Student: A tryptophan sits on the surface of thioredoxin, right beside its active-site cysteines, and I want to understand how a nanobody might fit around it.

The target, thioredoxin, is: MTSASSGSSTVAVTDDSFSQDVLSSSTPVLVDFWATWCGPCKMVAPVLEEIAGEKAGELTVAKLDVDANPATARDFQVVSIPTLIVFKDGAPVKRIVGAKGKAALLRELNEVL

The starting nanobody is: EVQLVESGGGVVQPGGSLRLSCAASGSTDNIILMAWYRQAPGKQRELVALIDDGGDTKSADSVKGRFTISRVNAKDTVYLQMNSLRPEDTALYYCYMGQLGPGLVPLYWGQGTLVTVSS

Predicted complex (target, then binder):
Amino acid sequence: MTSASSGSSTVAVTDDSFSQDVLSSSTPVLVDFWATWCGPCKMVAPVLEEIAGEKAGELTVAKLDVDANPATARDFQVVSIPTLIVFKDGAPVKRIVGAKGKAALLRELNEVL
Amino acid sequence: EVQLVESGGGVVQPGGSLRLSCAASGSTDNIILMAWYRQAPGKQRELVALIDDGGDTKSADSVKGRFTISRVNAKDTVYLQMNSLRPEDTALYYCYMGQLGPGLVPLYWGQGTLVTVSS
Repeated sequence: MTSASSGSSTVAVTDDSFSQDVLSSSTPVLVDFWATWCGPCKMVAPVLEEIAGEKAGELTVAKLDVDANPATARDFQVVSIPTLIVFKDGAPVKRIVGAKGKAALLRELNEVL
Repeated sequence: EVQLVESGGGVVQPGGSLRLSCAASGSTDNIILMAWYRQAPGKQRELVALIDDGGDTKSADSVKGRFTISRVNAKDTVYLQMNSLRPEDTALYYCYMGQLGPGLVPLYWGQGTLVTVSS
């Protein structure tokens, strides 16, 4: 299952690209703070792919690996993973902590979209 | 809650060795990841090495073959054996651990221990 990312609707962001890809985005961006060793993070990933596809043009779904990008994780006070933060007009507007199902995530997302 | 305390830093000549240790205390059940990060003056914090609860390890390319991360079996202590030290290894070294909770993994950082490699 190593090549599934070629069809992915989500985008990878880094400490270096975060300002351009997230903070300067004209659409809201949901950022998934995750790590490869994080079991609950892996449970959320397919749900986020579904949401990214369904909300294309309305919401961008980005993923940030906290192992490789500790600066951004620290800047936004990510103290547990998975943590999802919605950015809108360059500011965090929603924080969702812990693995959640699709219905719960959509409920939270619809509050700010 | 988990608290991390690093030790073992110091001043060493190029080519020398140091062993860093980090002890976790508090509610330490289900620590599934232990790692060392470092931050040199004026640079971003970077991963040095990590080890999971199965014993699988990863290391930054810059330290492969020189640094070895290890853990004591079923314990809340992680080590970093640092060999063939170079001046560019000078940094504040941070212990980092992830603890599995219900549907999330809390992340913990130590205060850091300074390693200075001077010629």

Where do they meet?

Tutor: Every structure and outcome here comes from computer prediction, not laboratory measurement. Numbering runs sequentially along each chain, without an antibody scheme.

Your tryptophan is target W37, touched by binder I32 and L33 in CDR1 and V105 and L107 in CDR3. The backbones of binder G103, V105 and L107 hydrogen-bond to those of target A99, I81 and V79, respectively. In the binder's framework, Y37 meets target D67 and P70, while R45 lies near the similarly charged target R74.

Student: Binder L104, in CDR3, rests against target S80. What does L to R at position 104 do?

Tutor: Predicted affinity is higher, and this variant becomes the baseline. The arginine hydrogen-bonds to S80, so a polar partner probably suits that serine.

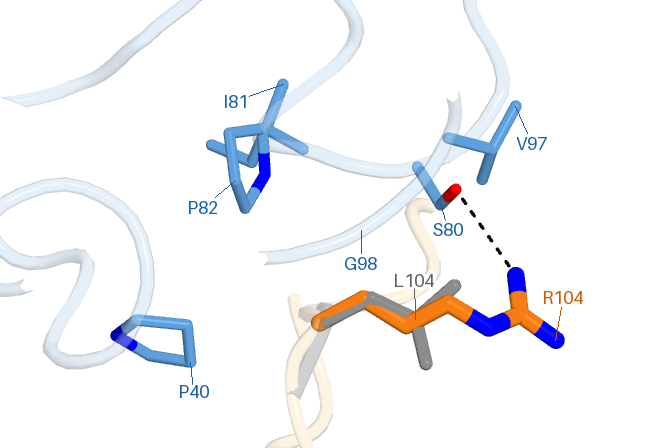
L to R at position 104, with the old side chain gray, the new one orange, and target residues including S80, V97 and G98 blue. Throughout, dashed lines are the polar contacts of just the one model drawn; the text follows the consensus of the predictions, so the two can differ.

Student: Suppose we combine L to D at position 33, Y to P at 96, R to L at 104 and P to N at 106. Binder L33 touches target W37 and R104 bonds to S80. In CDR3, Y96 grazes target W37, V66 and D67, and P106 grazes V79 and S80.

Tutor: That ranks far lower, so the baseline stays. The model cannot place the binder reliably. A charge beside the tryptophan or a proline in a strand could be responsible, but neither edit is isolated.

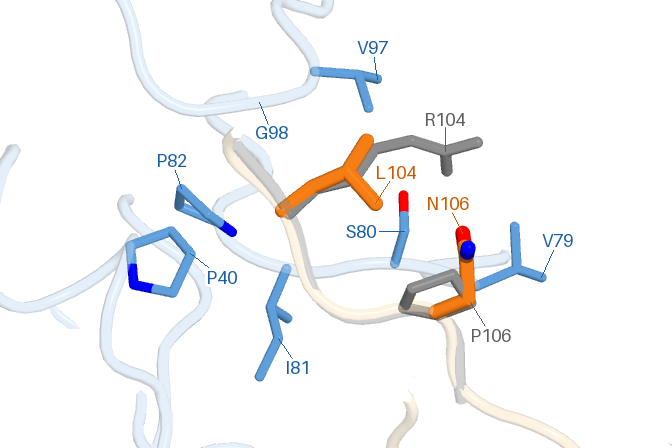
R to L at position 104 and P to N at 106, with target V79, S80 and G98.

Student: Binder I32 leans on target W37. How about I to L at position 32?

Tutor: Computed binding goes down, and isoleucine stays. Leucine only skims W37, perhaps because its branch sits farther from the backbone and fits the ring less well.

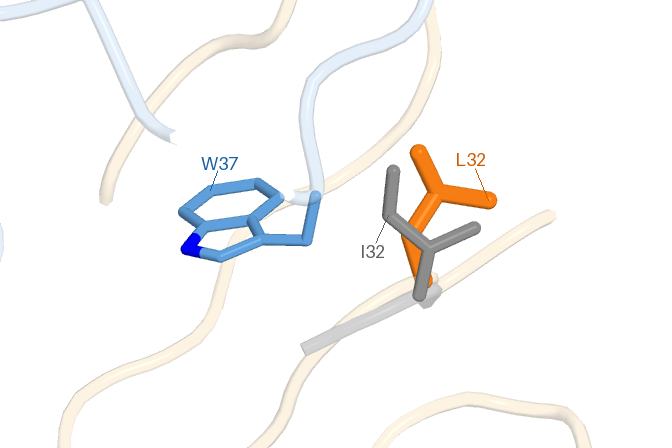
I to L at position 32, beside target W37.

Student: Its neighbor L33 also touches target W37. What about L to F at position 33?

Tutor: Predicted binding is much weaker, and the edit is dropped. Phenylalanine touches W37 and reaches target D67, so the contacts alone don't explain the loss. The ring may be too bulky here.

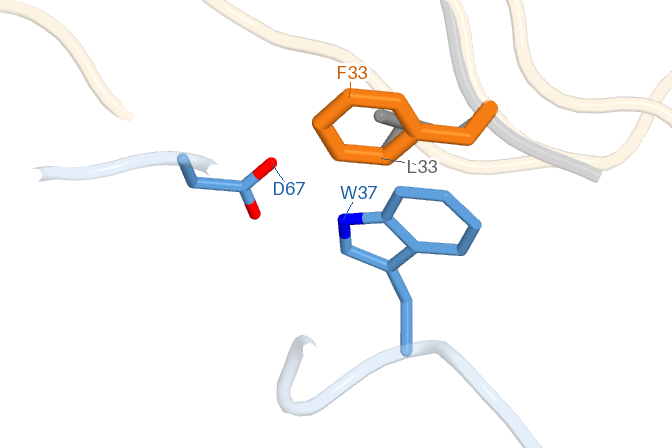
L to F at position 33, with target W37 and D67.

Student: Now that edit comes with L to F at position 50, G to E at 103 and L to N at 107. Binder L50, in CDR2, touches target D67, and G103 bonds to A99. Binder L107 lies against target W37, V79, S80 and I81.

Tutor: By the model, this variant is far less likely to bind, and it is discarded. No dependable arrangement emerges. F33 is already costly alone, and losing the hydrophobic side chain at 107 may add to that.

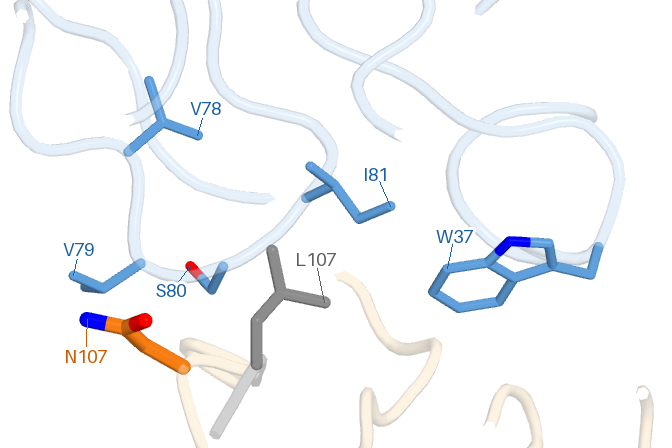
L to N at position 107, laid onto the earlier design's pose, with target W37, V79, S80 and I81.

Student: Take I to F at position 32, L to F at 33, L to E at 100 and R to E at 104. The first two sit on target W37, L100 in CDR3 covers target P40, and R104 bonds to S80.

Tutor: It ranks far below the baseline, which stands. Its placement is too uncertain to read contacts from. Crowding at W37 and a charge against the nonpolar P40 are both plausible causes.

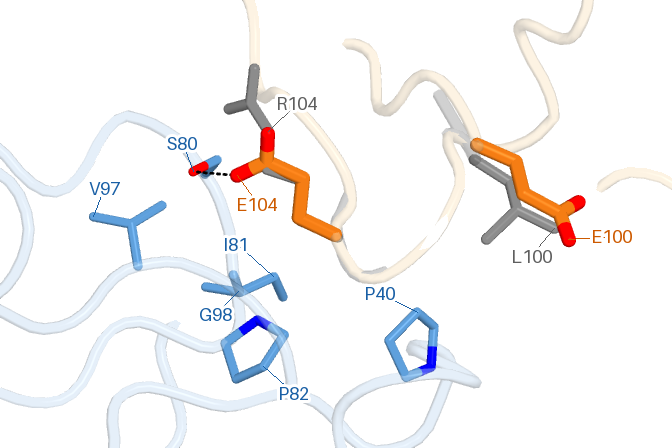
R to E at position 104 and L to E at 100, with target P40, S80 and V97.

Student: Binder D52, in CDR2, has no consistent contact with the target. What happens with D to E at position 52?

Tutor: Computed binding goes up, and E52 joins R104 in the baseline. Glutamate lies against target W37. The charge is unchanged, so the extra methylene probably supplies the reach.

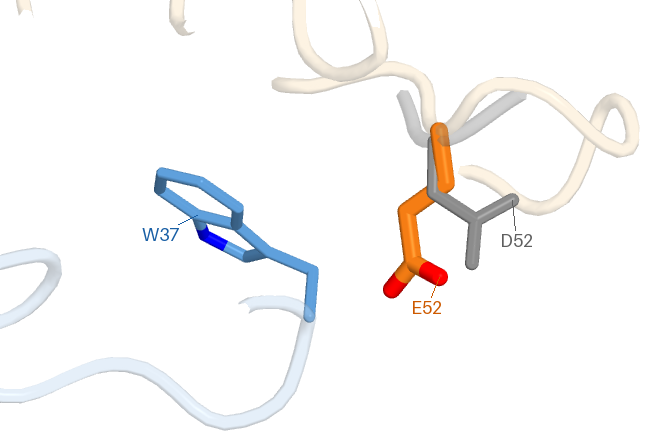
D to E at position 52, beside target W37.

Student: Binder G103 pairs its backbone with target A99. And G to N at position 103?

Tutor: Predicted affinity is about the same, so the baseline keeps glycine. The backbone bond persists, and binder R104 picks up contact with target V97. That bond apparently doesn't require glycine.

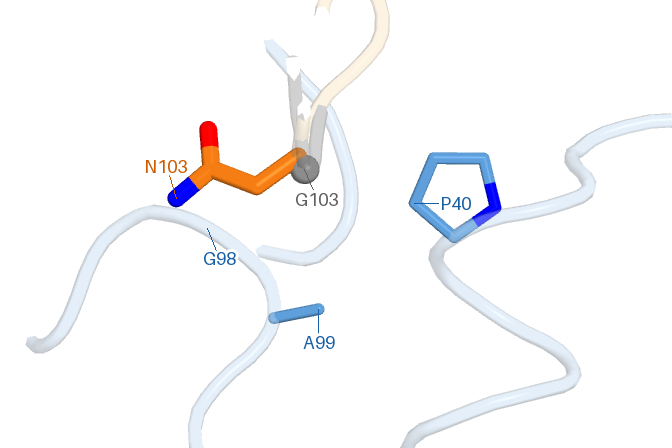
G to N at position 103, with target P40, G98 and A99.

Student: Binder P106 only brushes target V79 and S80. What comes of P to L at position 106?

Tutor: The ranking hardly moves, and the edit isn't kept. Leucine brushes the same residues, and binder R104 again meets target V97. The side chain at 106 seems to contribute little.

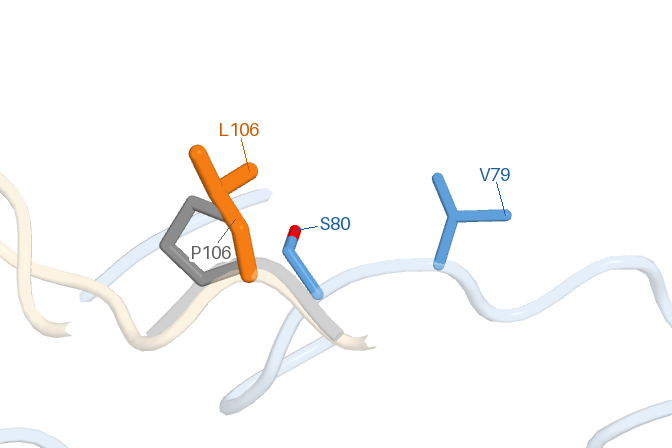
P to L at position 106, with target V79 and S80.

Student: With E52 present, binder I32 still rests on target W37. How does I to L at position 32 fare here?

Tutor: It ranks lower again, so I32 remains. This time leucine does sit against W37, so lost contact can't be the whole explanation. Isoleucine's particular shape may matter.

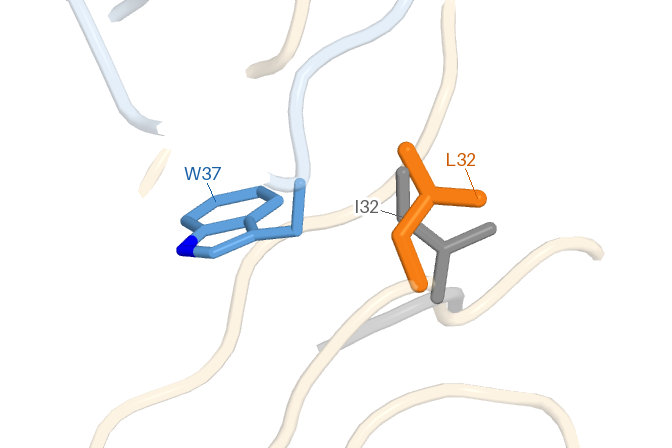
I to L at position 32, next to target W37.

Student: What about L to Y at position 33, replacing the leucine on target W37?

Tutor: Predicted affinity is far lower, and leucine stays. The model finds no convincing placement. Together with phenylalanine, this suggests there is too little room for an aromatic ring.

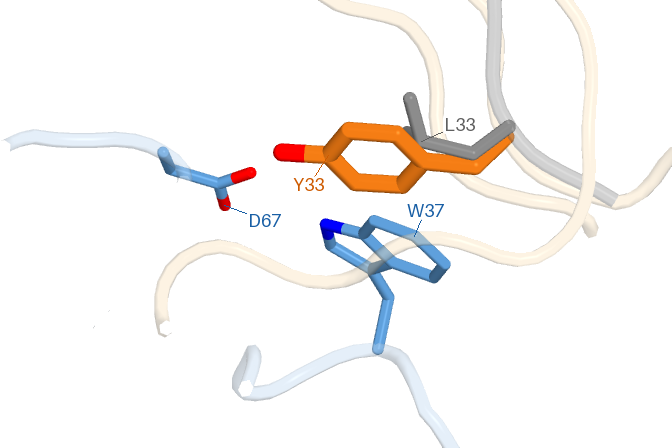
L to Y at position 33, laid onto the earlier design's pose, with target W37 and D67.

Student: Binder L100 covers target P40. What does L to I at position 100 give?

Tutor: Computed binding drops sharply, and the baseline holds. Isoleucine scarcely reaches P40. Branching next to the backbone may pull the side chain away from the proline or disturb the loop.

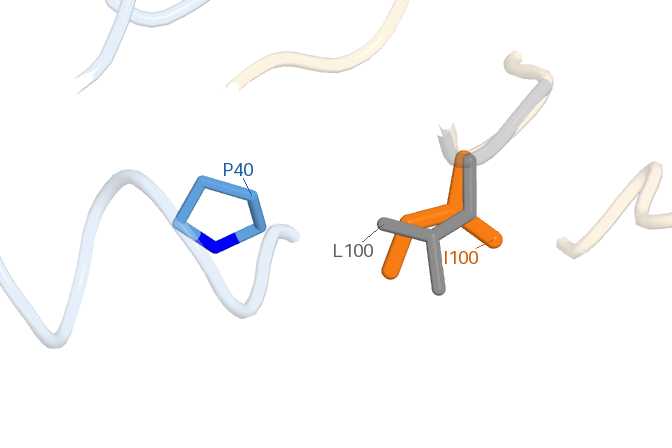
L to I at position 100, beside target P40.

Student: Consider Y to K at position 96, R to K at 104, P to L at 106 and L to T at 107. Binder Y96 grazes target W37 and V66, and R104 bonds to S80. Binder P106 brushes the target's V79 strand, while L107 lies along it and touches W37.

Tutor: Predicted binding is much weaker, and the set is rejected. Binder K96 gains a salt bridge to target D67, and Y37 a hydrogen bond to it. Binder T107 bonds to the backbone of target V79 but lacks leucine's packing, K104 makes only glancing contacts, and V105 leaves target P40. The new polar bonds may not repay the lost packing.

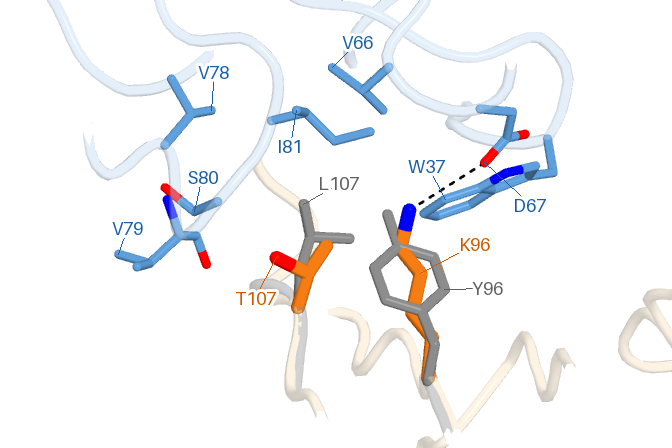
L to T at position 107 and Y to K at 96, with target W37, D67, V79 and I81.

Student: Then there is I to E at position 32, E to I at 52, L to G at 100 and G to F at 103. The first two touch target W37, the third P40 and the fourth A99.

Tutor: This variant ranks far lower and is set aside. Positions 32, 52 and 100 have no steady contact, and F103 loses the A99 bond, merely grazing target V79. The binder seems to shift, though no single edit can be blamed.

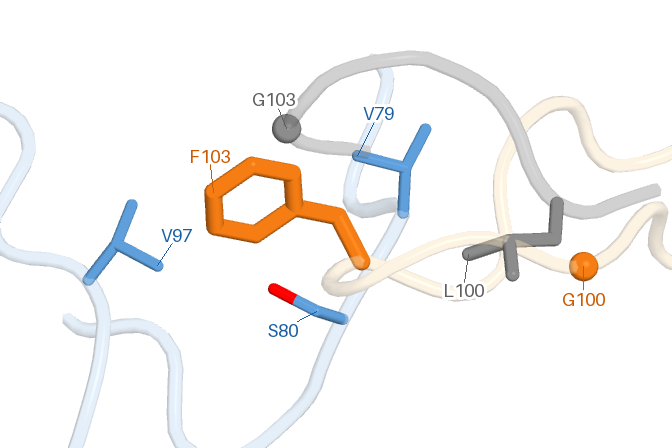
G to F at position 103 and L to G at 100, with the old binder laid onto the new pose near target V79, S80 and V97.

Student: Binder L33 and E52 both touch target W37 in the baseline. What does L to F at position 33 do in that setting?

Tutor: Computed binding again falls a long way, so it isn't adopted. F33 touches W37, but binder E52 loses that contact and R45 no longer rests on target R74. That fits a ring displacing its neighbors.

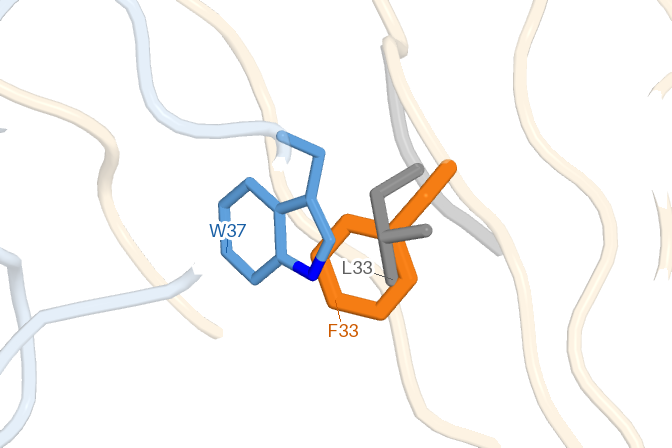
L to F at position 33, beside target W37.

Student: How about L to A at position 33, G to N at 103, R to L at 104 and P to L at 106? Beforehand, these respectively touch target W37, bond to A99, bond to S80, and brush V79 and S80.

Tutor: Predicted binding is stronger, and all four enter the baseline. A33 still touches W37, N103 adds another hydrogen bond to the A99 backbone, L104 rests on target G98, and L106 stays peripheral. Binder L50 now meets W37 and K58 forms a salt bridge with target D67, although V105 leaves target P40 and L107 leaves W37.

A smaller residue at 33 may let CDR2 approach, but no variant isolates it. Arginine at 104 is evidently dispensable in this combination.

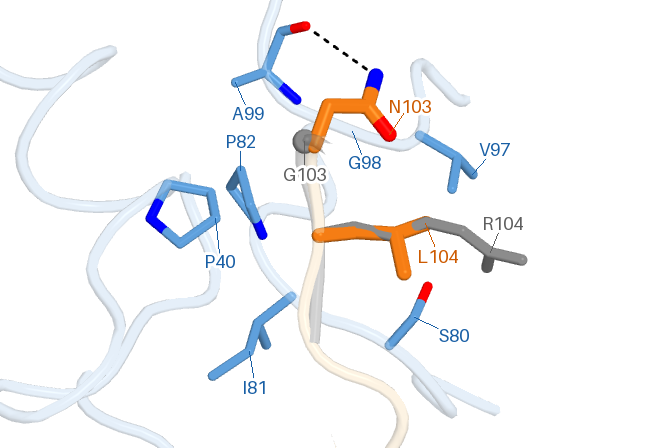
R to L at position 104 and G to N at 103, with target S80, G98 and A99.

Student: Binder L106 skims target V79 and S80. What follows from L to Q at position 106?

Tutor: Predicted affinity is essentially unchanged, and L106 stays. Glutamine hydrogen-bonds to the V79 backbone and binder L104 gains contact with S80, while binder R45 comes off target R74. These changes may offset one another.

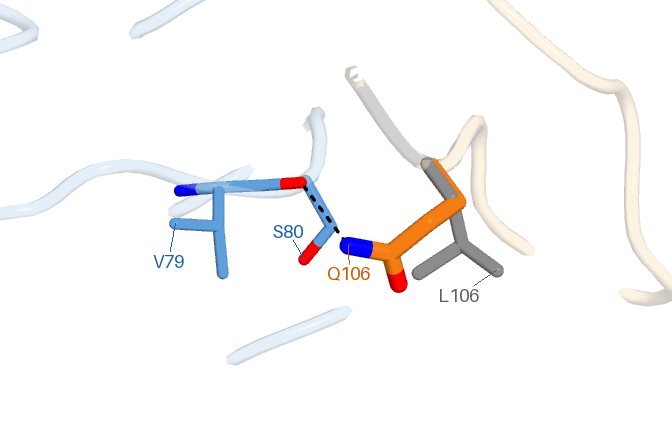
L to Q at position 106, with target V79 and S80.

Student: Binder L50 now sits on target W37. And L to F at position 50?

Tutor: The model makes it less likely to bind, so leucine is retained. F50 still touches W37, binder L107 regains W37, and Y96 hydrogen-bonds to target D67. However, binder K58 loses its salt bridge to D67, and L107 leaves target S80. The larger ring may force an unfavorable rearrangement.

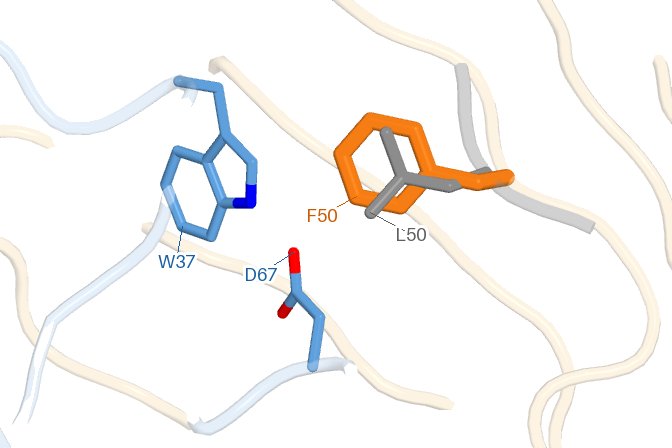
L to F at position 50, with target W37 and D67.

Student: Which design comes out best overall?

Tutor: The current baseline, which ranks far above the start: EVQLVESGGGVVQPGGSLRLSCAASGSTDNIIAMAWYRQAPGKQRELVALIEDGGDTKSADSVKGRFTISRVNAKDTVYLQMNSLRPEDTALYYCYMGQLGPNLVLLYWGQGTLVTVSS

It carries L to A at position 33, D to E at 52, G to N at 103 and P to L at 106, with 104 back to its original leucine. Its interface is predicted with confidence.

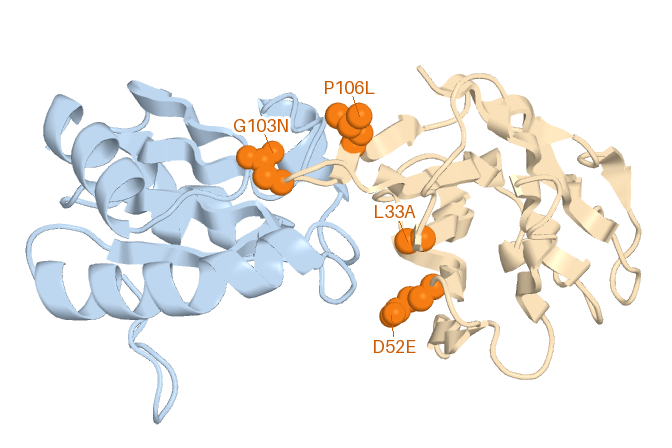
The whole final complex, with the target pale blue, the binder pale orange, and side chains that differ from the start as orange spheres.

Student: So what does this target want from a binder?

Tutor: The predictions favor a close fit around target W37, made by binder I32, A33, L50, E52, Y96 and V105. That means isoleucine at 32, a small or aliphatic residue at 33, leucine over phenylalanine at 50, and glutamate's reach at 52.

They also favor CDR3 backbone bonds to target V79, I81 and A99, with leucine at 100 covering target P40 and probably a hydrophobic side chain at 107. Binder Y37 and K58 give target D67 polar partners, while Y37 and W109 rest on target P70. Positions 103, 104 and especially 106 allow some variety.

The predictions argue against aromatic rings at 33, against swapping leucine and isoleucine at 32 or 100, and, less certainly, against trading nonpolar packing for extra polar bonds.